Client: The target is desulfoferrodoxin from the Terrabacteria group, possibly a single domain of it.

Target sequence: MQKLDLFKCDVCGNIIQTIIIGGGELVCCGQPMNRLEIKTKEDAMLEKHVPIFTKTEDGKDEIRVGEVLHPMKEEHHIVFIEAISEDKNNMQLKYLHSDEEPKMIFNKTSEKMIARELCNIHGLWEGEND

Starting minibinder: QNVDDIKAEGPDDPMIILVLLPEGIIVIGRVGDETHPADFKEMARLLKRERAAGSDVAKRLGVLKSDDPDEIKLERFTLKQVDDRTYNIQFNN

Consultant: All structures here are computed, and every change in binding reflects a model's assessment of the predicted interface, not a measurement.

Client: The first candidate changes the binder's E to G at position 23. What does that do?

Consultant: E23 sits in a loop with no lasting hold on the target. The substitution is predicted to be neutral. Glycine makes no steady contact either, so the side chain seems dispensable.

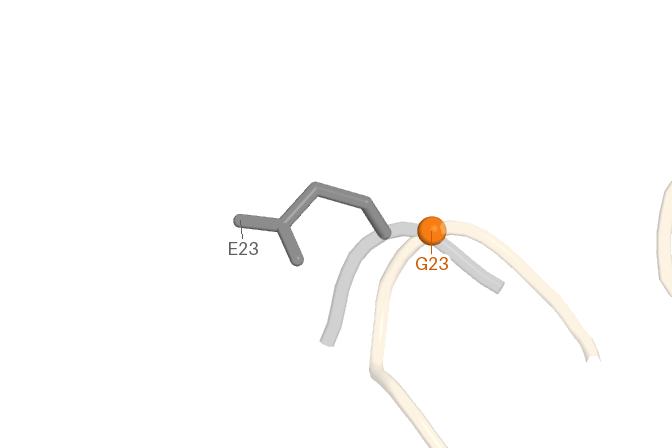
E to G at position 23, with the old side chain gray and the new residue orange; target residues, blue in the close-ups, are too distant to appear here. In every panel, a dashed line is a polar contact in that particular model; the discussion ignores those that don't recur across predictions.

Client: What about P to L at position 22?

Consultant: This loop proline only grazes the target's Y95 and H97. The candidate comes out level in the prediction. L22 forms a backbone hydrogen bond to Y95, while the binder's I17 loses contact with the target's T18, so the changes may offset each other.

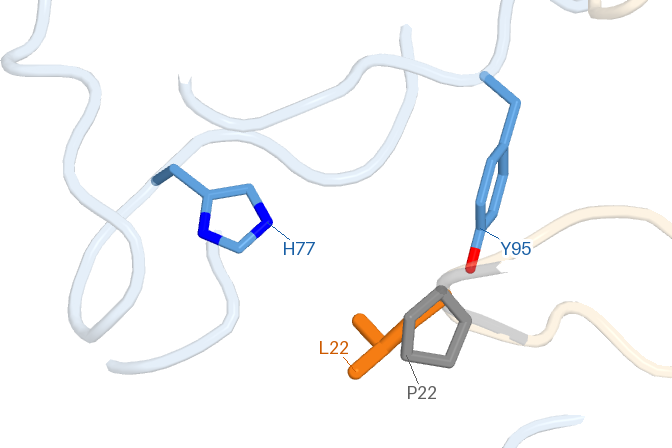
P to L at position 22, beside the target's H77 and Y95.

Client: Suppose we combine V to A at position 19 with L to Y at position 74.

Consultant: V19, in the binder's second strand, rests against the target's I16, while L74, in the fifth, has no regular partner on the target. The predicted effect is neutral. A19 just brushes the target's I15 and I16, and Y74 stays unengaged, suggesting that the valine's contact contributes little.

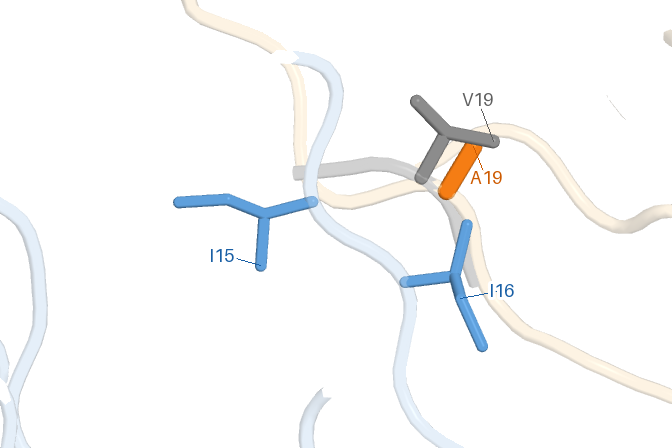
V to A at position 19, near the target's I15 and I16.

Client: And K to I at position 7, with L to I at position 20?

Consultant: K7, in the first strand, pairs backbone to backbone with the target's V27. L20, in the second, pairs with the target's I15 and leans on F80. The prediction is essentially unchanged. I7 loses its pairing and only skims the target's E25, while I20 keeps the leucine's contacts and adds Y95. A loss and a gain may cancel.

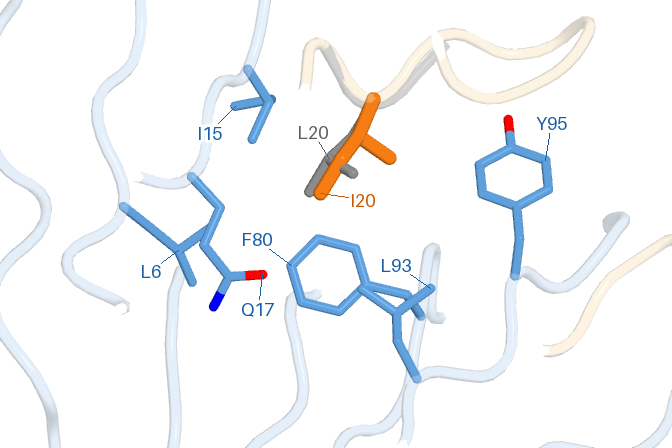
L to I at position 20, among target residues including I15, F80 and Y95.

Client: How about K to R at position 7 and I to K at position 89?

Consultant: K7 has that backbone pairing with V27. I89, in the seventh strand, lies against the target's I19 and M91 and pairs with the M91 backbone. This candidate comes out behind in the prediction. Both backbone pairings survive, and K89 gains a hydrogen bond to the target's Q17, a salt bridge to E82 and contact with L93, but it leaves I19. Placing a charge in a hydrophobic patch may cost more than those bonds repay, though the substitutions are not separated here.

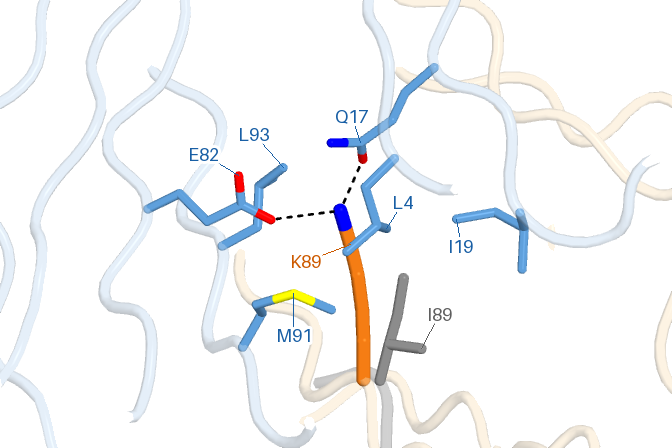
I to K at position 89, with target residues including Q17, I19, E82 and M91.

Client: What happens with I to M at position 25?

Consultant: I25, in the third strand, has only a glancing contact with the target's L93. The change is predicted to be neutral. Methionine finds no steady partner, and there was probably little to lose.

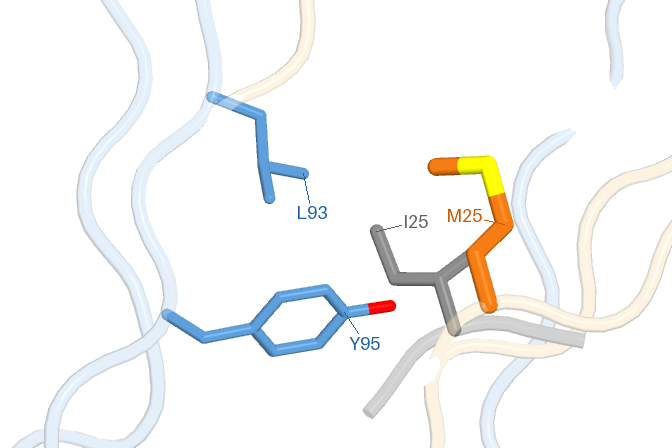
I to M at position 25, near the target's L93 and Y95.

Client: Next is E to D at position 9, with R to A at position 85.

Consultant: E9, in the first strand, pairs with the backbone of the target's E25 and touches V27. R85, in a loop, pairs with the target's Y95 backbone, lies along Y95 and H97, and forms a salt bridge with E100. The pair comes out even in the prediction. D9 and A85 keep only the backbone bonds, which suggests that these matter more than the side chains, salt bridge included.

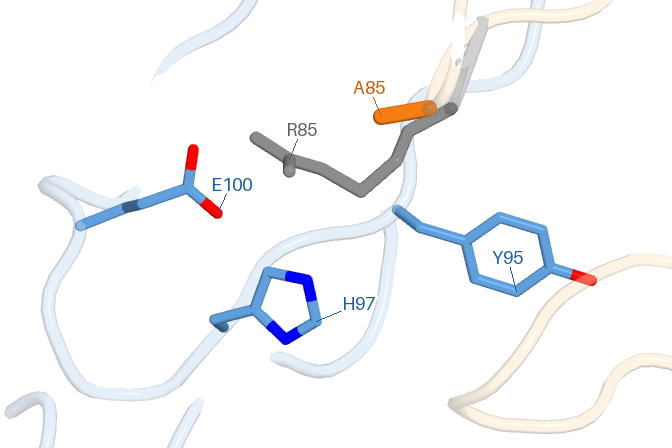
R to A at position 85, facing the target's Y95, H97 and E100.

Client: What of L to W at position 18, with R to Q at position 85?

Consultant: L18, in the second strand, pairs with the target's Q17 and touches I19, and R85 meets Y95, H97 and E100. The predicted effect is again neutral. W18 keeps the leucine's contacts and also rests on Q17. Q85 keeps the Y95 pairing, touches K94 and hydrogen-bonds to E100. Both sites seem accommodating while the backbone stays paired.

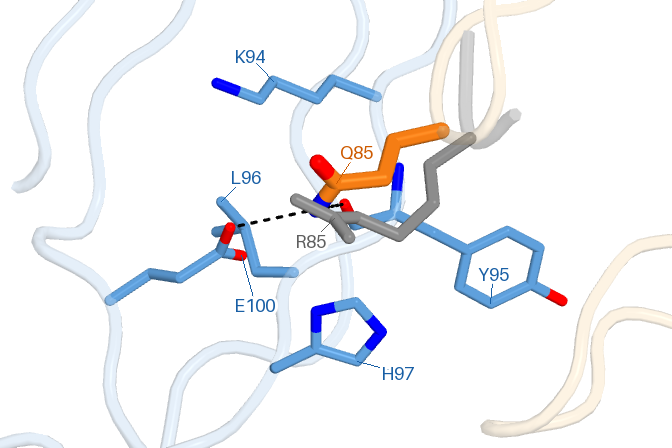
R to Q at position 85, with target residues including K94, Y95 and E100.

Client: And L to Q at position 20, alone?

Consultant: L20 pairs with the target's I15 and sits against F80. The candidate is neither ahead nor behind in the prediction. Glutamine preserves both contacts and reaches Y95, as isoleucine does, so this site apparently accepts a polar side chain of similar size.

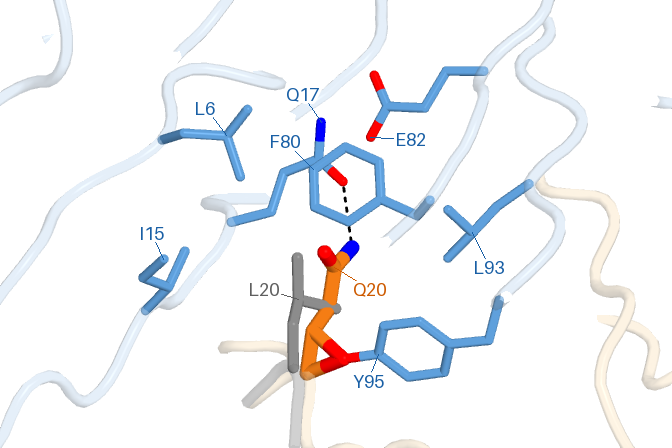
L to Q at position 20, among target residues including I15, F80 and Y95.

Client: What does I to E at position 89 do?

Consultant: I89 nestles against the target's I19 and M91, with backbone pairing to M91. This substitution is predicted to be deleterious. E89 has no stable contact, the binder shifts on the target, and its R85 loses the pairing with Y95. With either charge at position 89 the design falls behind, so the likeliest reading is that this patch needs a hydrophobic partner.

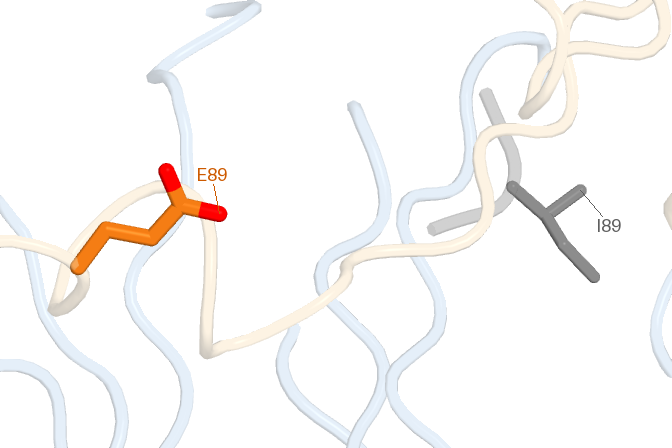
I to E at position 89, with the old binder laid onto the new pose and no target residue near enough to draw.

Client: Take E to N at position 9, with L to I at position 21.

Consultant: E9 pairs with the target's E25 and touches V27, while L21, in a loop, makes a backbone hydrogen bond to the target's Y95. The prediction hardly moves. N9 gives up the V27 contact, but both backbone interactions remain, which is probably enough.

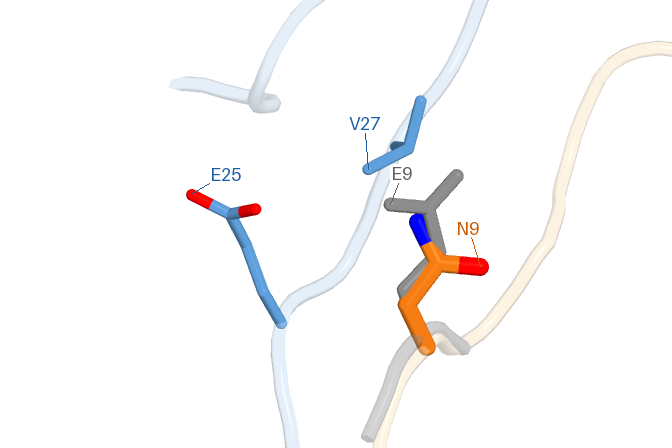
E to N at position 9, beside the target's E25 and V27.

Client: And L to Y at position 21, with R to K at position 85?

Consultant: Both old residues bond to the target's Y95 through their backbones, and R85 also meets H97 and E100. The combination is predicted to be neutral. Y21 trades its bond for one to the target's N14, and K85 retains the Y95 pairing and the E100 salt bridge. These look like even exchanges.

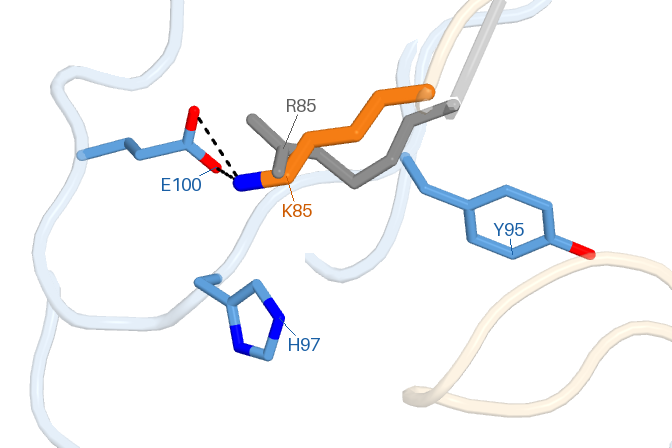
R to K at position 85, facing the target's Y95, H97 and E100.

Client: What about A to Y at position 8?

Consultant: A8, in the first strand, scarcely reaches the target's E25 and L26. The predicted effect is positive, and this becomes the best design so far. Y8 hydrogen-bonds to the backbone of the target's G22, G23 and G24 and lies against G22 and G24, although the binder's L21 loses its bond to Y95. Glycines leave their backbone exposed, so this loop plausibly suits a flat ring with a hydroxyl at its tip.

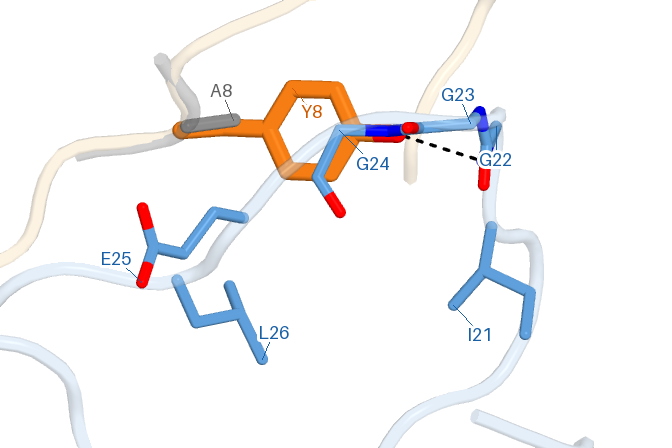
A to Y at position 8, along the target's stretch from I21 to L26.

Client: With Y8 carried forward, what does I to V at position 17 do?

Consultant: In this design I17, in the second strand, touches the target's I16, T18 and L26. The candidate comes out level with the best design so far in the prediction. The shorter valine keeps I16 and T18 but misses L26, a contact that seems expendable.

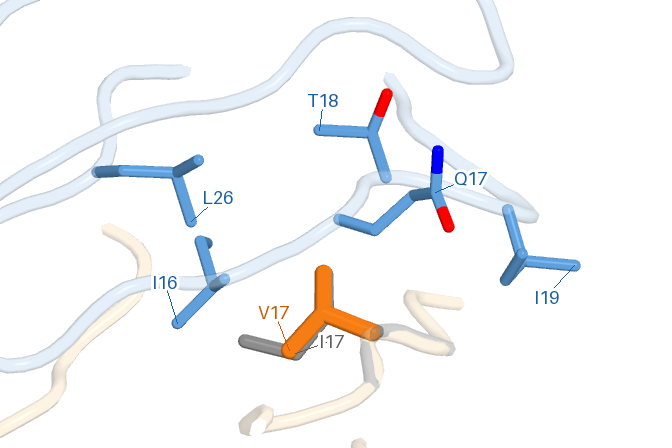
I to V at position 17, with target residues including I16, T18 and L26.

Client: How do K to Q at position 7 and F to Y at position 77 fare?

Consultant: K7 pairs with the target's V27, and F77, in the sixth strand, covers the target's I19 and I20. The predicted effect is negative. Q7 keeps the pairing, but Y77 holds only I20, and the binder's I16 also loses its side-chain contact with I19. The added hydroxyl may sit poorly on this hydrophobic surface, although neither substitution is tested alone.

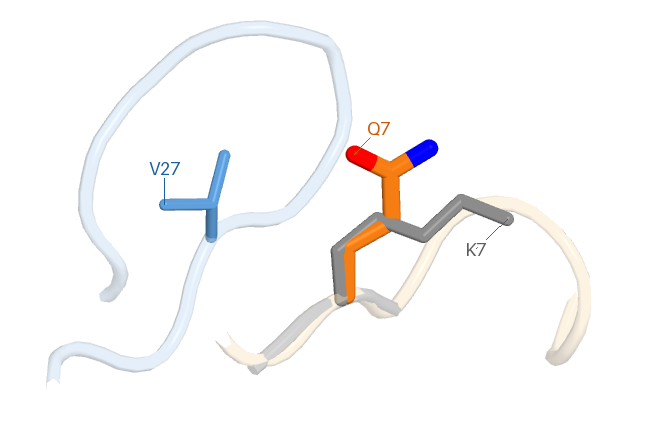
K to Q at position 7, opposite the target's V27.

Client: And V to S at position 3, with V to F at position 19?

Consultant: V3, in the opening loop, lightly brushes the target's N14, and V19 rests on the target's I16. Together they come out behind in the prediction. S3 has no steady contact, F19 reaches N14 as well as I16, and the binder's Q1 loses its hold on G13 and N14. The ring may crowd out the binder's N-terminus, or the serine may loosen it; the pair doesn't tell us which.

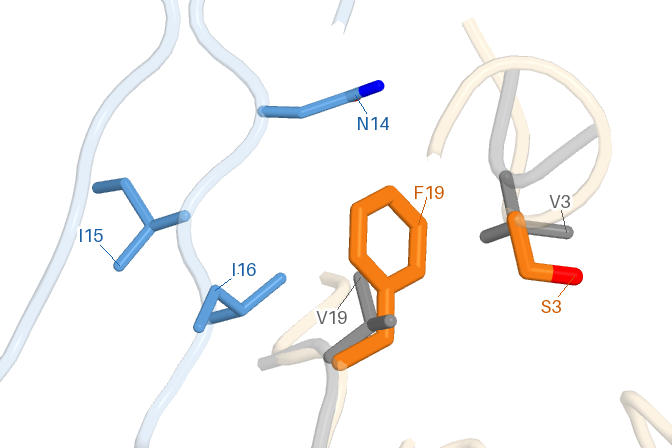
V to F at position 19 and V to S at position 3, with the target's N14, I15 and I16.

Client: What about E to Q at position 9?

Consultant: E9 pairs with the target's E25 and touches V27, with its negative charge close to that of E25. The substitution is predicted to be neutral. Q9 keeps both contacts without the like charge, so any repulsion is probably minor.

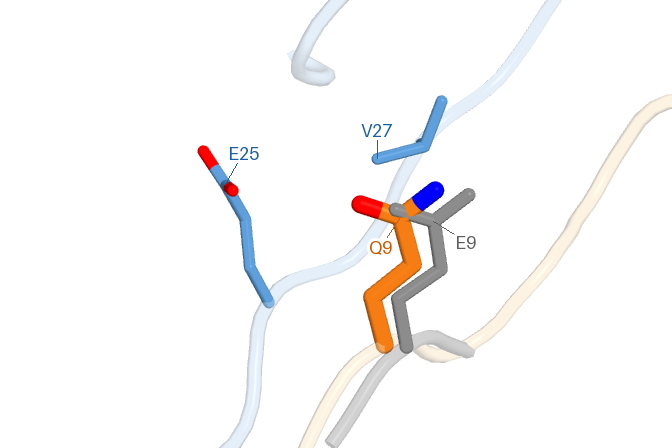
E to Q at position 9, next to the target's E25 and V27.

Client: Then P to K at position 11, with H to F at position 36?

Consultant: P11, in a loop, sits against the target's G23, while H36, in the fourth strand, has no steady target contact. The pair is predicted to be beneficial and gives the best design so far. Neither new residue engages the target steadily. However, the binder's Y8 gains contact with I21 and E25 while no longer resting on G22, and its D12 hydrogen-bonds to the G22 backbone. Removing proline may let the loop settle differently, or F36 may act through the fold; neither can be credited alone.

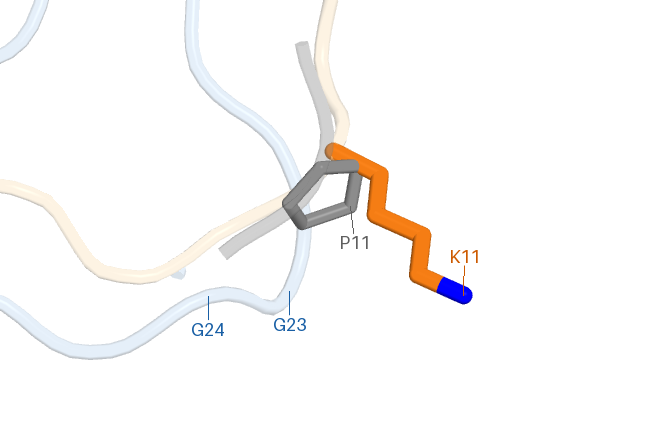
P to K at position 11, near the target's G23 and G24.

Client: Keeping K11 and F36 too, what does D to N at position 5 do?

Consultant: D5, in the opening loop, touches the target's C29. The prediction stays about the same, so the substitution is not kept. N5 retains that contact and adds backbone pairing with C29, and the contacts don't explain why this brings no gain.

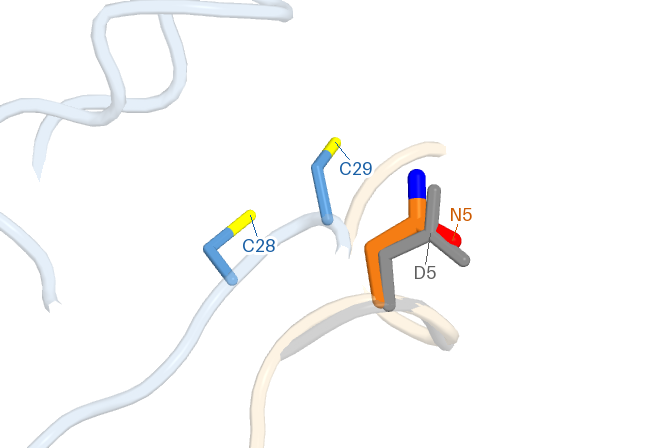
D to N at position 5, beside the target's C28 and C29.

Client: Which design is best overall?

Consultant: The one with A to Y at position 8, P to K at position 11 and H to F at position 36. It comes out far ahead of the start in the prediction, with a confidently modelled interface.

Final sequence: QNVDDIKYEGKDDPMIILVLLPEGIIVIGRVGDETFPADFKEMARLLKRERAAGSDVAKRLGVLKSDDPDEIKLERFTLKQVDDRTYNIQFNN

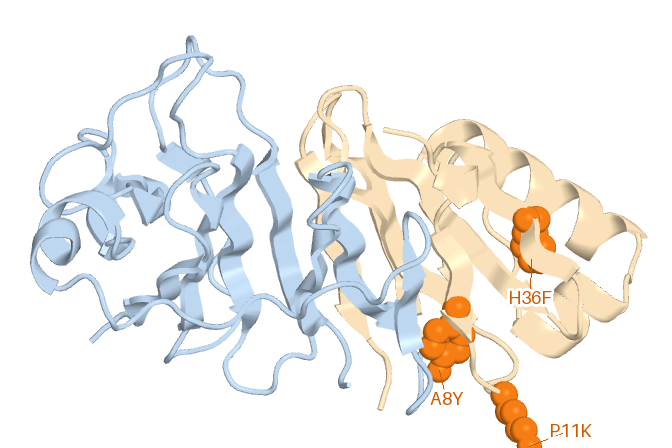
The final complex, with the target pale blue, the binder pale orange and the side chains that differ from the start as orange spheres.

Client: So what does this target want from a binder?

Consultant: The predictions favor backbone pairing along its strands. Binder positions 7 and 9 pair with the target's V27 and E25, positions 16, 18 and 20 with its stretch from I15 to I20, and positions 85, 87, 89 and 91 with Y95, L93, M91 and N89. Side chains at 9, 18, 20 and 85 can vary, and even the salt bridge to E100 appears optional.

They also favor hydrophobic cover for the target's I19, I20 and M91, supplied by the binder's I16, L18, F77, I89 and F91, and a tyrosine at position 8 against the target's glycine loop. K11 and F36 are favored as a pair.

The main thing to avoid is a charge at position 89. Q7 with Y77, and S3 with F19, are also disfavored as pairs, while extra contacts alone do not guarantee better predicted binding.